# Design review: a nanobody against a Vibrio barstar family protein

Target, a barstar family protein from Vibrio: MRIDLIMIENENQLHELMANCFGFPDFYGKNWDAFWDCLCDPGLRNSDLPQVIEFVGSSHLKSTLPESFESLKGCFDGLSREFPNIGTRVDWN

Starting nanobody (VHH): QLQLVESGGGLVQAGGSMRLSCAASRNIRKYTMGWHRQAPGKQRELVAKILFAITDYADSVKGRFTISRDNTKNTVYLQMNSLKVEDTAVYYCAAHYVMRGEEYWGQGTQVTVSS

Structure prediction before any mutation:
Amino acid sequence: MRIDLIMIENENQLHELMANCFGFPDFYGKNWDAFWDCLCDPGLRNSDLPQVIEFVGSSHLKSTLPESFESLKGCFDGLSREFPNIGTRVDWN
Amino acid sequence: QLQLVESGGGLVQAGGSMRLSCAASRNIRKYTMGWHRQAPGKQRELVAKILFAITDYADSVKGRFTISRDNTKNTVYLQMNSLKVEDTAVYYCAAHYVMRGEEYWGQGTQVTVSS
Repeated sequence: MRIDLIMIENENQLHELMANCFGFPDFYGKNWDAFWDCLCDPGLRNSDLPQVIEFVGSSHLKSTLPESFESLKGCFDGLSREFPNIGTRVDWN
Repeated sequence: QLQLVESGGGLVQAGGSMRLSCAASRNIRKYTMGWHRQAPGKQRELVAKILFAITDYADSVKGRFTISRDNTKNTVYLQMNSLKVEDTAVYYCAAHYVMRGEEYWGQGTQVTVSS
């Protein structure tokens, strides 16, 4: 799965992109606690995580929304650290 | 504050089975729930953990122990099969929330496996 971040200008847009890419429910709360729940519970995503997620335009997001970038990356890093057998790799390009 | 109460421990013969329960005082859906154990003279070790449907086990218990949860009862279970004398320990229930570094522990339940 390839996710382009270059068009993101605010955190609301980032959450909308995440919800669209991963199939989050309509009641998605657009906060990082909600993102963690949807990331970790397949029932909320109604789909499996892809084996590879490639984020493109990461430098843009990091410079434009540094706290949002750290929160987004922190969620994926936390999942991989807590459950290394989940088999999802995330590339930040 | 989340309170955790273990039950189901006791004495069992080697080769036997036992189920531990951990009752939580409130909803545990968001927490990584885990079982840890501490044998006499040893450090506390992770036995199993669960977050939603994601599970992980210590190598020493794989294929013998199963962690599960019932969110409607706010309860986590550890099914222990093919028990060995080496499984003798105090078993602790733990809850961890990664997003805020929250950590809660039960007081433990003794499991004694006799040969």

The site on the target is largely helical. One stretch presents Trp32, Trp36, Cys40 and Pro42 among the acidic Asp33, Asp37 and Asp41. Another runs from Gly74 to Glu82 and leads into a loop from Phe83 to Ile86. Numbering is sequential along each chain and follows no antibody scheme.

All structures and outcomes here are computed, and none has experimental confirmation. Each mutant is built on the running best and compared with it, beginning with the starting nanobody, which has no reliable placement on the target.

## Side chains across the three CDRs

For the Y97F mutant, the interface is predicted to bind worse. The edit removes the hydroxyl from the binder's Tyr97 in CDR3 and keeps the ring. The hydroxyl may therefore matter, but neither version docks clearly enough to show a partner.

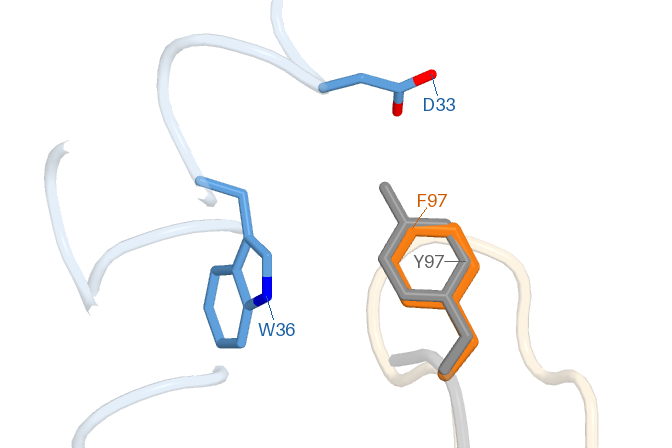
Y97F, with the old side chain in gray, the new one in orange, and target Asp33 and Trp36 in blue. In every panel, a dashed line is a polar contact in that particular model; the description keeps to bonds found in a majority of the models.

Under H96E+M99I, predicted affinity moves downward. CDR3 gains a carboxylate and trades a flexible methionine for a branched isoleucine. Negative charge may suit this acidic site poorly, but the two edits cannot be separated and there are no dependable contacts to consult.

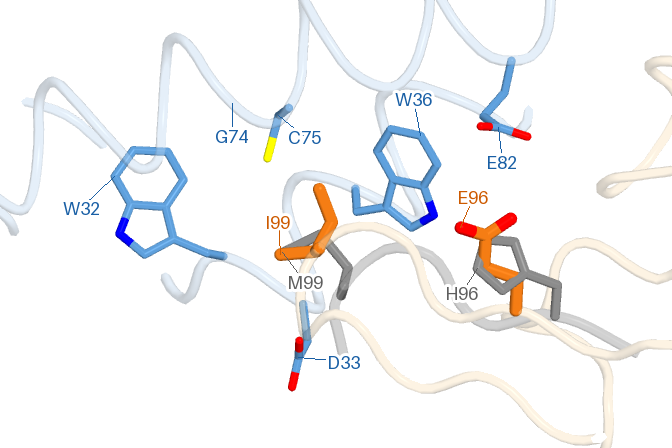
H96E+M99I with target Trp32, Asp33, Trp36, Cys75 and Glu82.

The computed outcome of T32F+R100H for engagement of the target is a loss. A small polar residue in CDR1 becomes a bulky aromatic, and CDR3 gives up a positive charge. Either could be costly, and the uncertain complex does not say which.

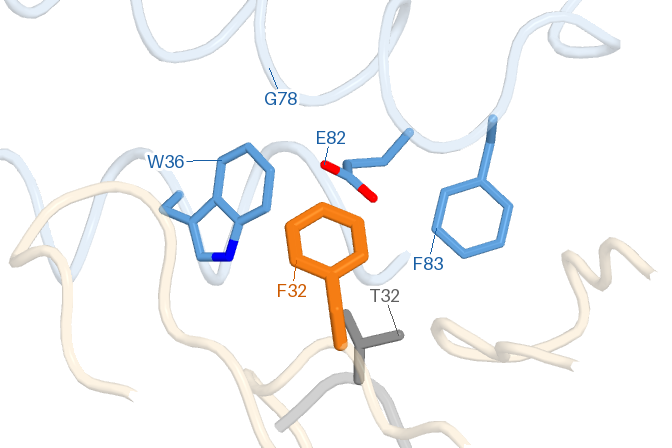
T32F with target Trp36, Gly78, Glu82 and Phe83.

The M99L mutant's affinity is expected to stay about level with the running best, so the edit is not kept. Leucine and methionine are hydrophobic and similar in size, which may make them interchangeable at this CDR3 position. The binder's placement remains unsettled.

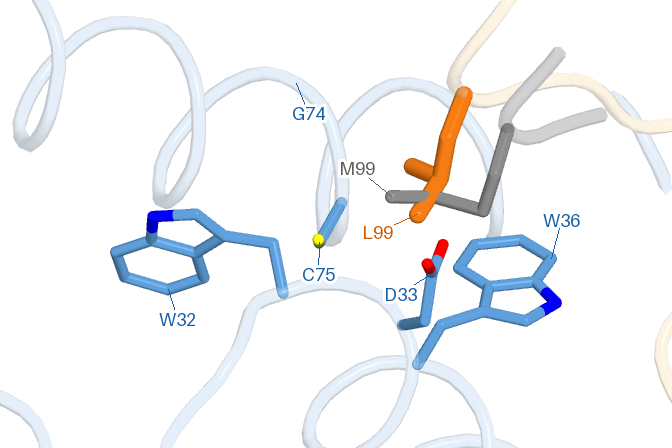
M99L with target Trp32, Asp33, Trp36, Gly74 and Cys75.

For R29N, the modelled interface binds worse. A short neutral amide replaces the long, positive arginine in CDR1. Weaker attraction to the acidic site is plausible, although no particular contact can be assigned.

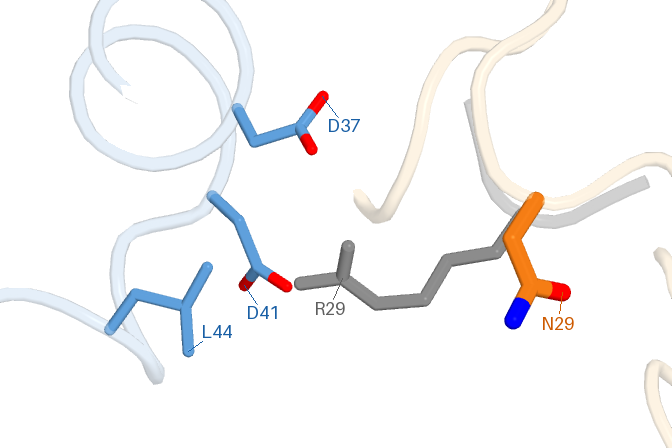
R29N with target Asp37, Asp41 and Leu44.

Under L51N, computed affinity falls. The CDR2 side chain keeps roughly its shape but turns polar, which would make it more costly to bury. That reading rests on chemistry alone, since neither complex is well defined.

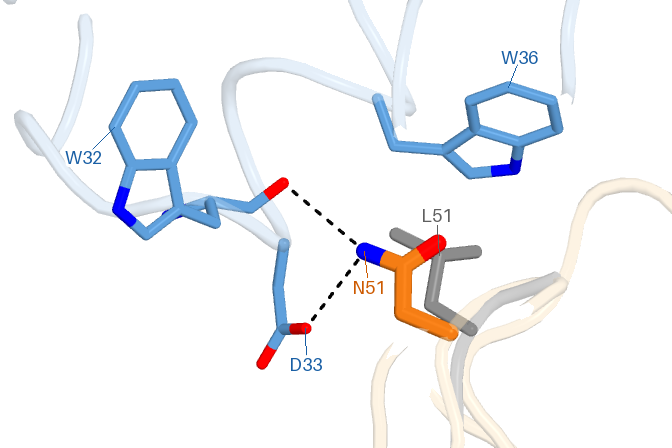
L51N, with the old binder laid onto the new pose, beside target Trp32, Asp33 and Trp36.

The predicted outcome of F52H is an improvement, and this mutant becomes the running best. The binder now has a credible placement, with His52 in CDR2 resting against target Cys40 and Asp41. Imidazole keeps a flat ring while adding hydrogen-bonding ability, which may suit this partly acidic patch better than a phenyl group.

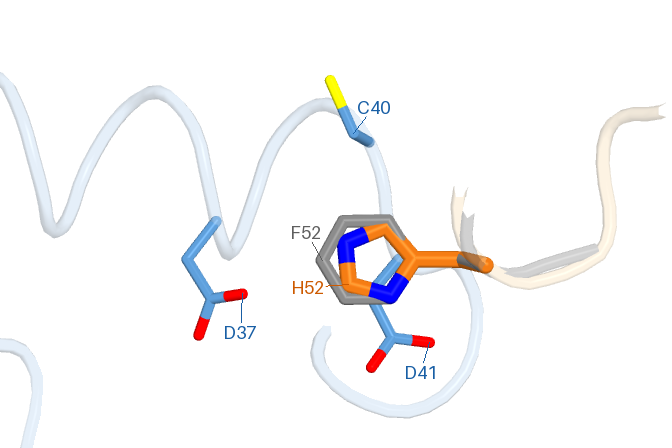
F52H with target Asp37, Cys40 and Asp41.

## CDR2 and CDR3 along the helices

The R100Y mutant's predicted affinity sinks below the running best. The binder's Arg100 in CDR3 forms a salt bridge with target Asp33, whereas the tyrosine version has no clear docking position. A neutral ring cannot replace that charge pair, which likely explains the loss.

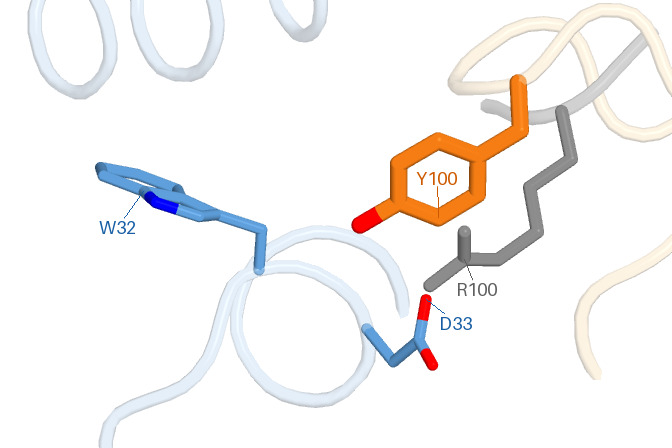
R100Y with target Trp32 and Asp33.

For Y97H, the interface is computed to bind worse. The binder's Tyr97 hydrogen-bonds to target Asp33 and lies against target Trp36, and with histidine the placement becomes uncertain. The shorter side chain may be unable to serve both partners.

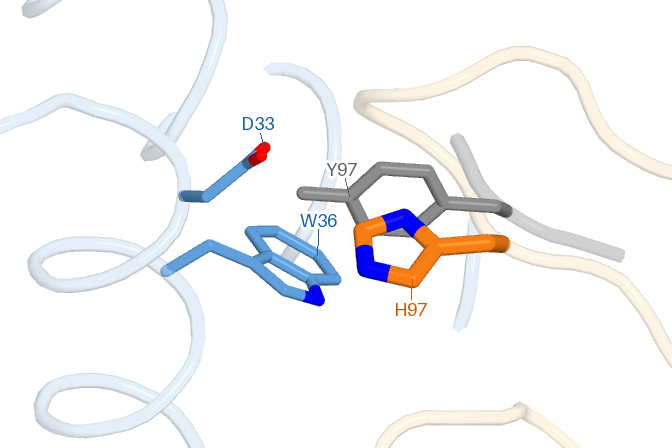
Y97H with target Asp33 and Trp36.

Under H52N, modelled affinity moves downward. His52's packing against target Cys40 and Asp41 gives way to a poorly defined complex. Since phenylalanine and asparagine both trail histidine, the position seems to need a ring and polarity together.

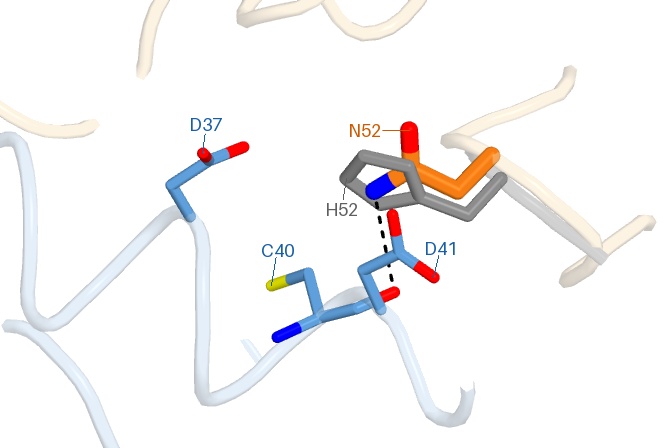
H52N with target Asp37, Cys40 and Asp41.

The outcome of I54V is a predicted loss of engagement. The binder's Ile54 in CDR2 sits against target Phe83 and Ile86, while the valine mutant cannot be placed reliably. Being one carbon smaller, valine may leave this hydrophobic patch underfilled.

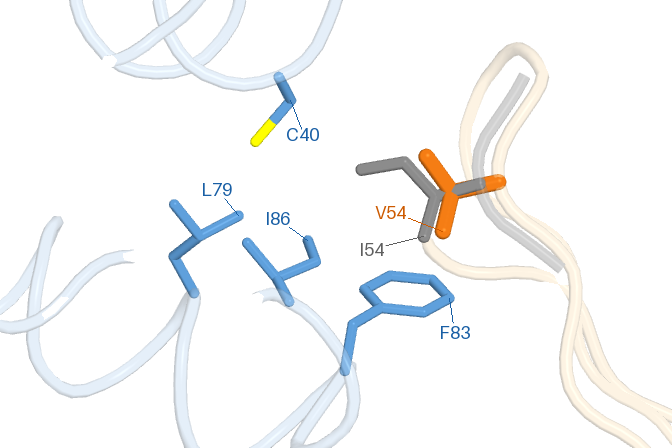
I54V with target Cys40, Leu79, Phe83 and Ile86.

The Y97R mutant's affinity is expected to fall below the running best. Tyrosine's contacts with target Asp33 and Trp36 give way to an uncertain arrangement. Arginine could in principle pair with the aspartate, but it may be a poor substitute for the aromatic ring.

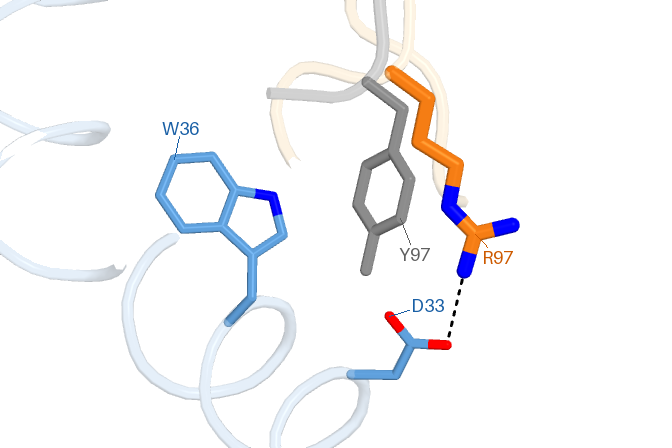
Y97R with target Asp33 and Trp36.

For K49N+M99L, the interface is predicted to bind far better, and both edits are carried forward. In CDR2, Asn49 keeps the lysine's hydrogen bond to the backbone of target Glu82 and its contact with Phe83. The binder's Leu99 retains methionine's packing against target Trp32, Trp36 and Cys75 and adds Asp33.

The contacts also shift elsewhere. Binder His52 gains a hydrogen bond to target Asp37, binder Thr32 meets target Glu82, and binder Ile54 reaches target Cys40. Meanwhile binder Arg29 stops packing against target Asp37, and binder His96 loses a hydrogen bond to target Glu82. The gain may come from the whole interface settling differently. M99L alone is neutral in the starting nanobody, but that background differs, so neither edit can take sole credit.

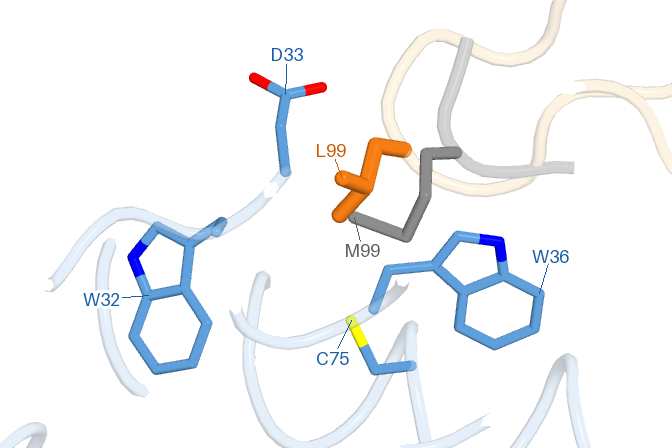
M99L with target Trp32, Asp33, Trp36 and Cys75.

Under Y97R on this new background, predicted affinity drops sharply. Arg97 forms a salt bridge with target Asp33 but gives up tyrosine's contact with target Trp36. Binder Arg29 also loses a salt bridge to target Asp37, while binder Tyr57 gains a backbone hydrogen bond to target Asn85. Matching the charge apparently does not make up for losing the ring.

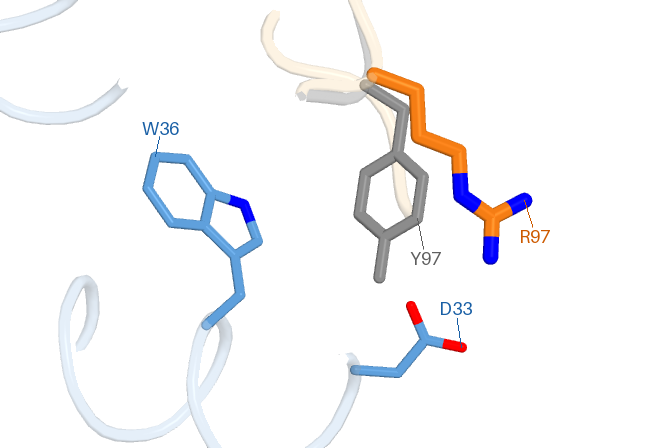
Y97R beside target Asp33 and Trp36.

## Around the target's Phe83 loop and tryptophans

The computed outcome of D56M+Y97T is a large loss. Met56 in CDR2 still lies along target Phe83, Pro84 and Asn85 but lacks aspartate's hydrogen bonds to Asn85. Thr97 gives up target Asp33 and Trp36 and finds no lasting partner. New contacts from the backbone of binder Thr55 to target Asn85, and from binder His96 to target Glu82, do not compensate. The other replacements of Tyr97 make its removal the likelier cause, though this pair does not isolate it.

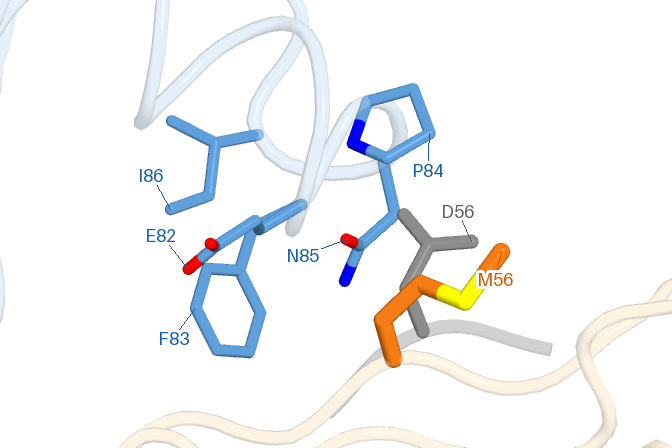
D56M with target Glu82, Phe83, Pro84, Asn85 and Ile86.

The A53G mutant's predicted affinity rises above the running best, and the edit is kept. Ala53 in CDR2 has no persistent contact, and glycine only grazes target Cys40, so the contacts explain little. Extra backbone freedom may help the neighbouring His52 and Ile54 settle.

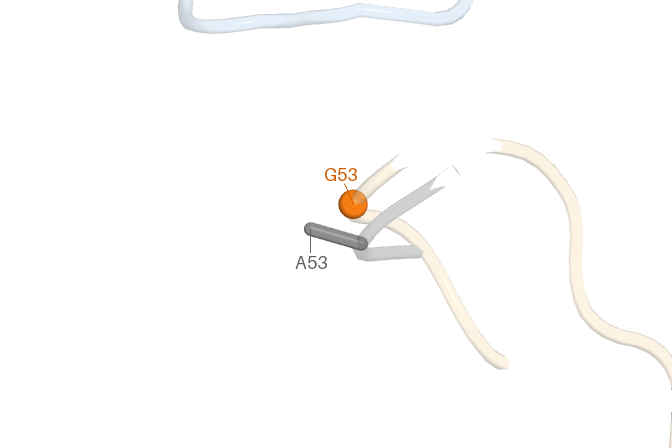
A53G, with no target residue near enough to be drawn.

For T32M, the modelled interface binds far worse. The binder's Thr32 in CDR1 hydrogen-bonds to target Glu82 and nestles against Glu82 and Phe83, while the methionine mutant has no trustworthy placement. Methionine lacks the hydroxyl and may also be too long for the space.

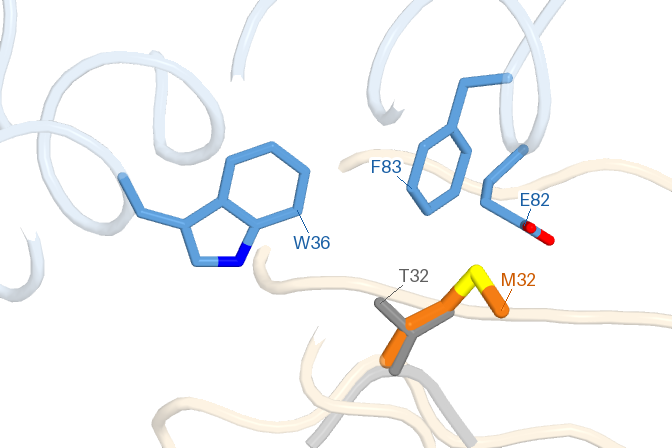
T32M with target Trp36, Glu82 and Phe83.

Under L99V, predicted affinity moves upward, and valine is carried forward. Val99 keeps leucine's contacts with target Trp32, Asp33 and Trp36 but no longer reaches Cys75. No added contact accounts for the gain, though a compact side chain may fit more easily against the tryptophans.

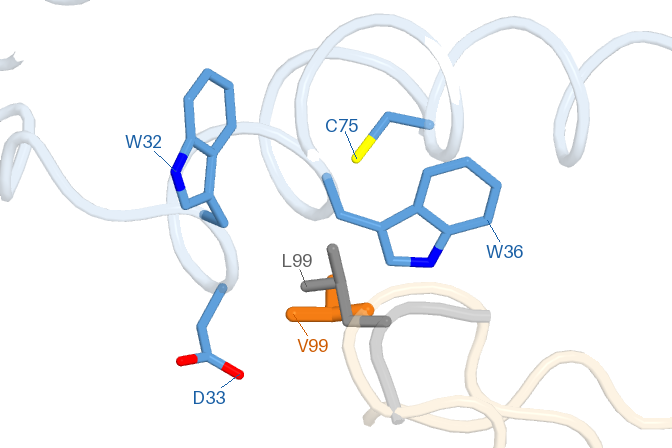
L99V with target Trp32, Asp33, Trp36 and Cys75.

The computed outcome of D56N is essentially no change, so Asp56 stays. Asparagine preserves the packing along target Phe83, Pro84 and Asn85 but loses the hydrogen bonds to Asn85, which gains one from the backbone of binder Thr55. Aspartate's charge appears dispensable, and the new bond may offset those lost.

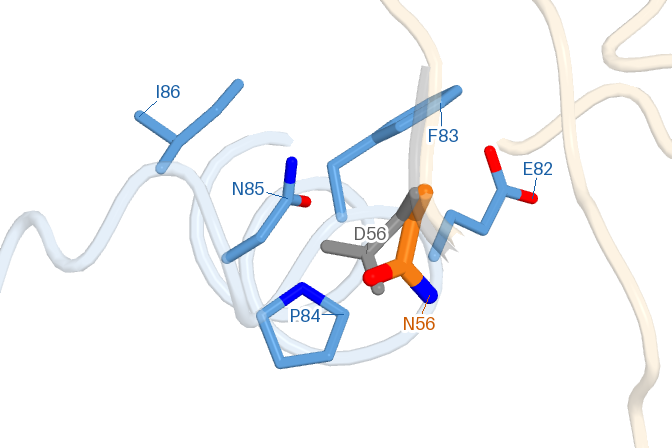
D56N with target Glu82, Phe83, Pro84, Asn85 and Ile86.

## The whole interface

The best design overall carries K49N+F52H+A53G+M99V. It is predicted to bind far better than the start and has a well-defined modelled interface.

Its sequence is: QLQLVESGGGLVQAGGSMRLSCAASRNIRKYTMGWHRQAPGKQRELVANILHGITDYADSVKGRFTISRDNTKNTVYLQMNSLKVEDTAVYYCAAHYVVRGEEYWGQGTQVTVSS

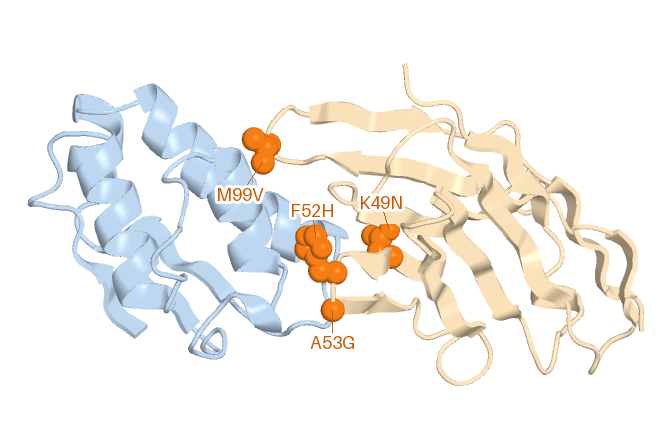
The final complex, with the target in pale blue, the binder in pale orange, and the side chains that differ from the start as orange spheres.

Around the target's tryptophans, the predictions favor hydrophobic packing combined with partners for the nearby acids. Binder Tyr97 supplies both, with a ring for target Trp36 and a hydrogen bond to target Asp33. Binder Val98 meets target Trp36 and Gly78, and a compact valine is preferred to leucine at binder position 99. The binder's Arg100 and Arg29 provide positive charge for target Asp33 and Asp37, respectively.

In CDR2, the predictions favor hydrophobic Leu51 and Ile54 against target Cys40 and Phe83, the polar ring of His52 beside target Asp37, and glycine at position 53. Toward target Glu82 they favor the binder's small polar Thr32 and Asn49, the latter supported only as part of a pair. Either aspartate or asparagine at binder position 56 suits the target's Phe83 loop.

On the binder, the predictions argue against replacing Tyr97, even with a salt-bridging arginine, and against bulk at position 32. They also disfavor removing the charge at 29 or 100, making 51 polar, shortening 54, or giving up either the ring or the polarity at 52.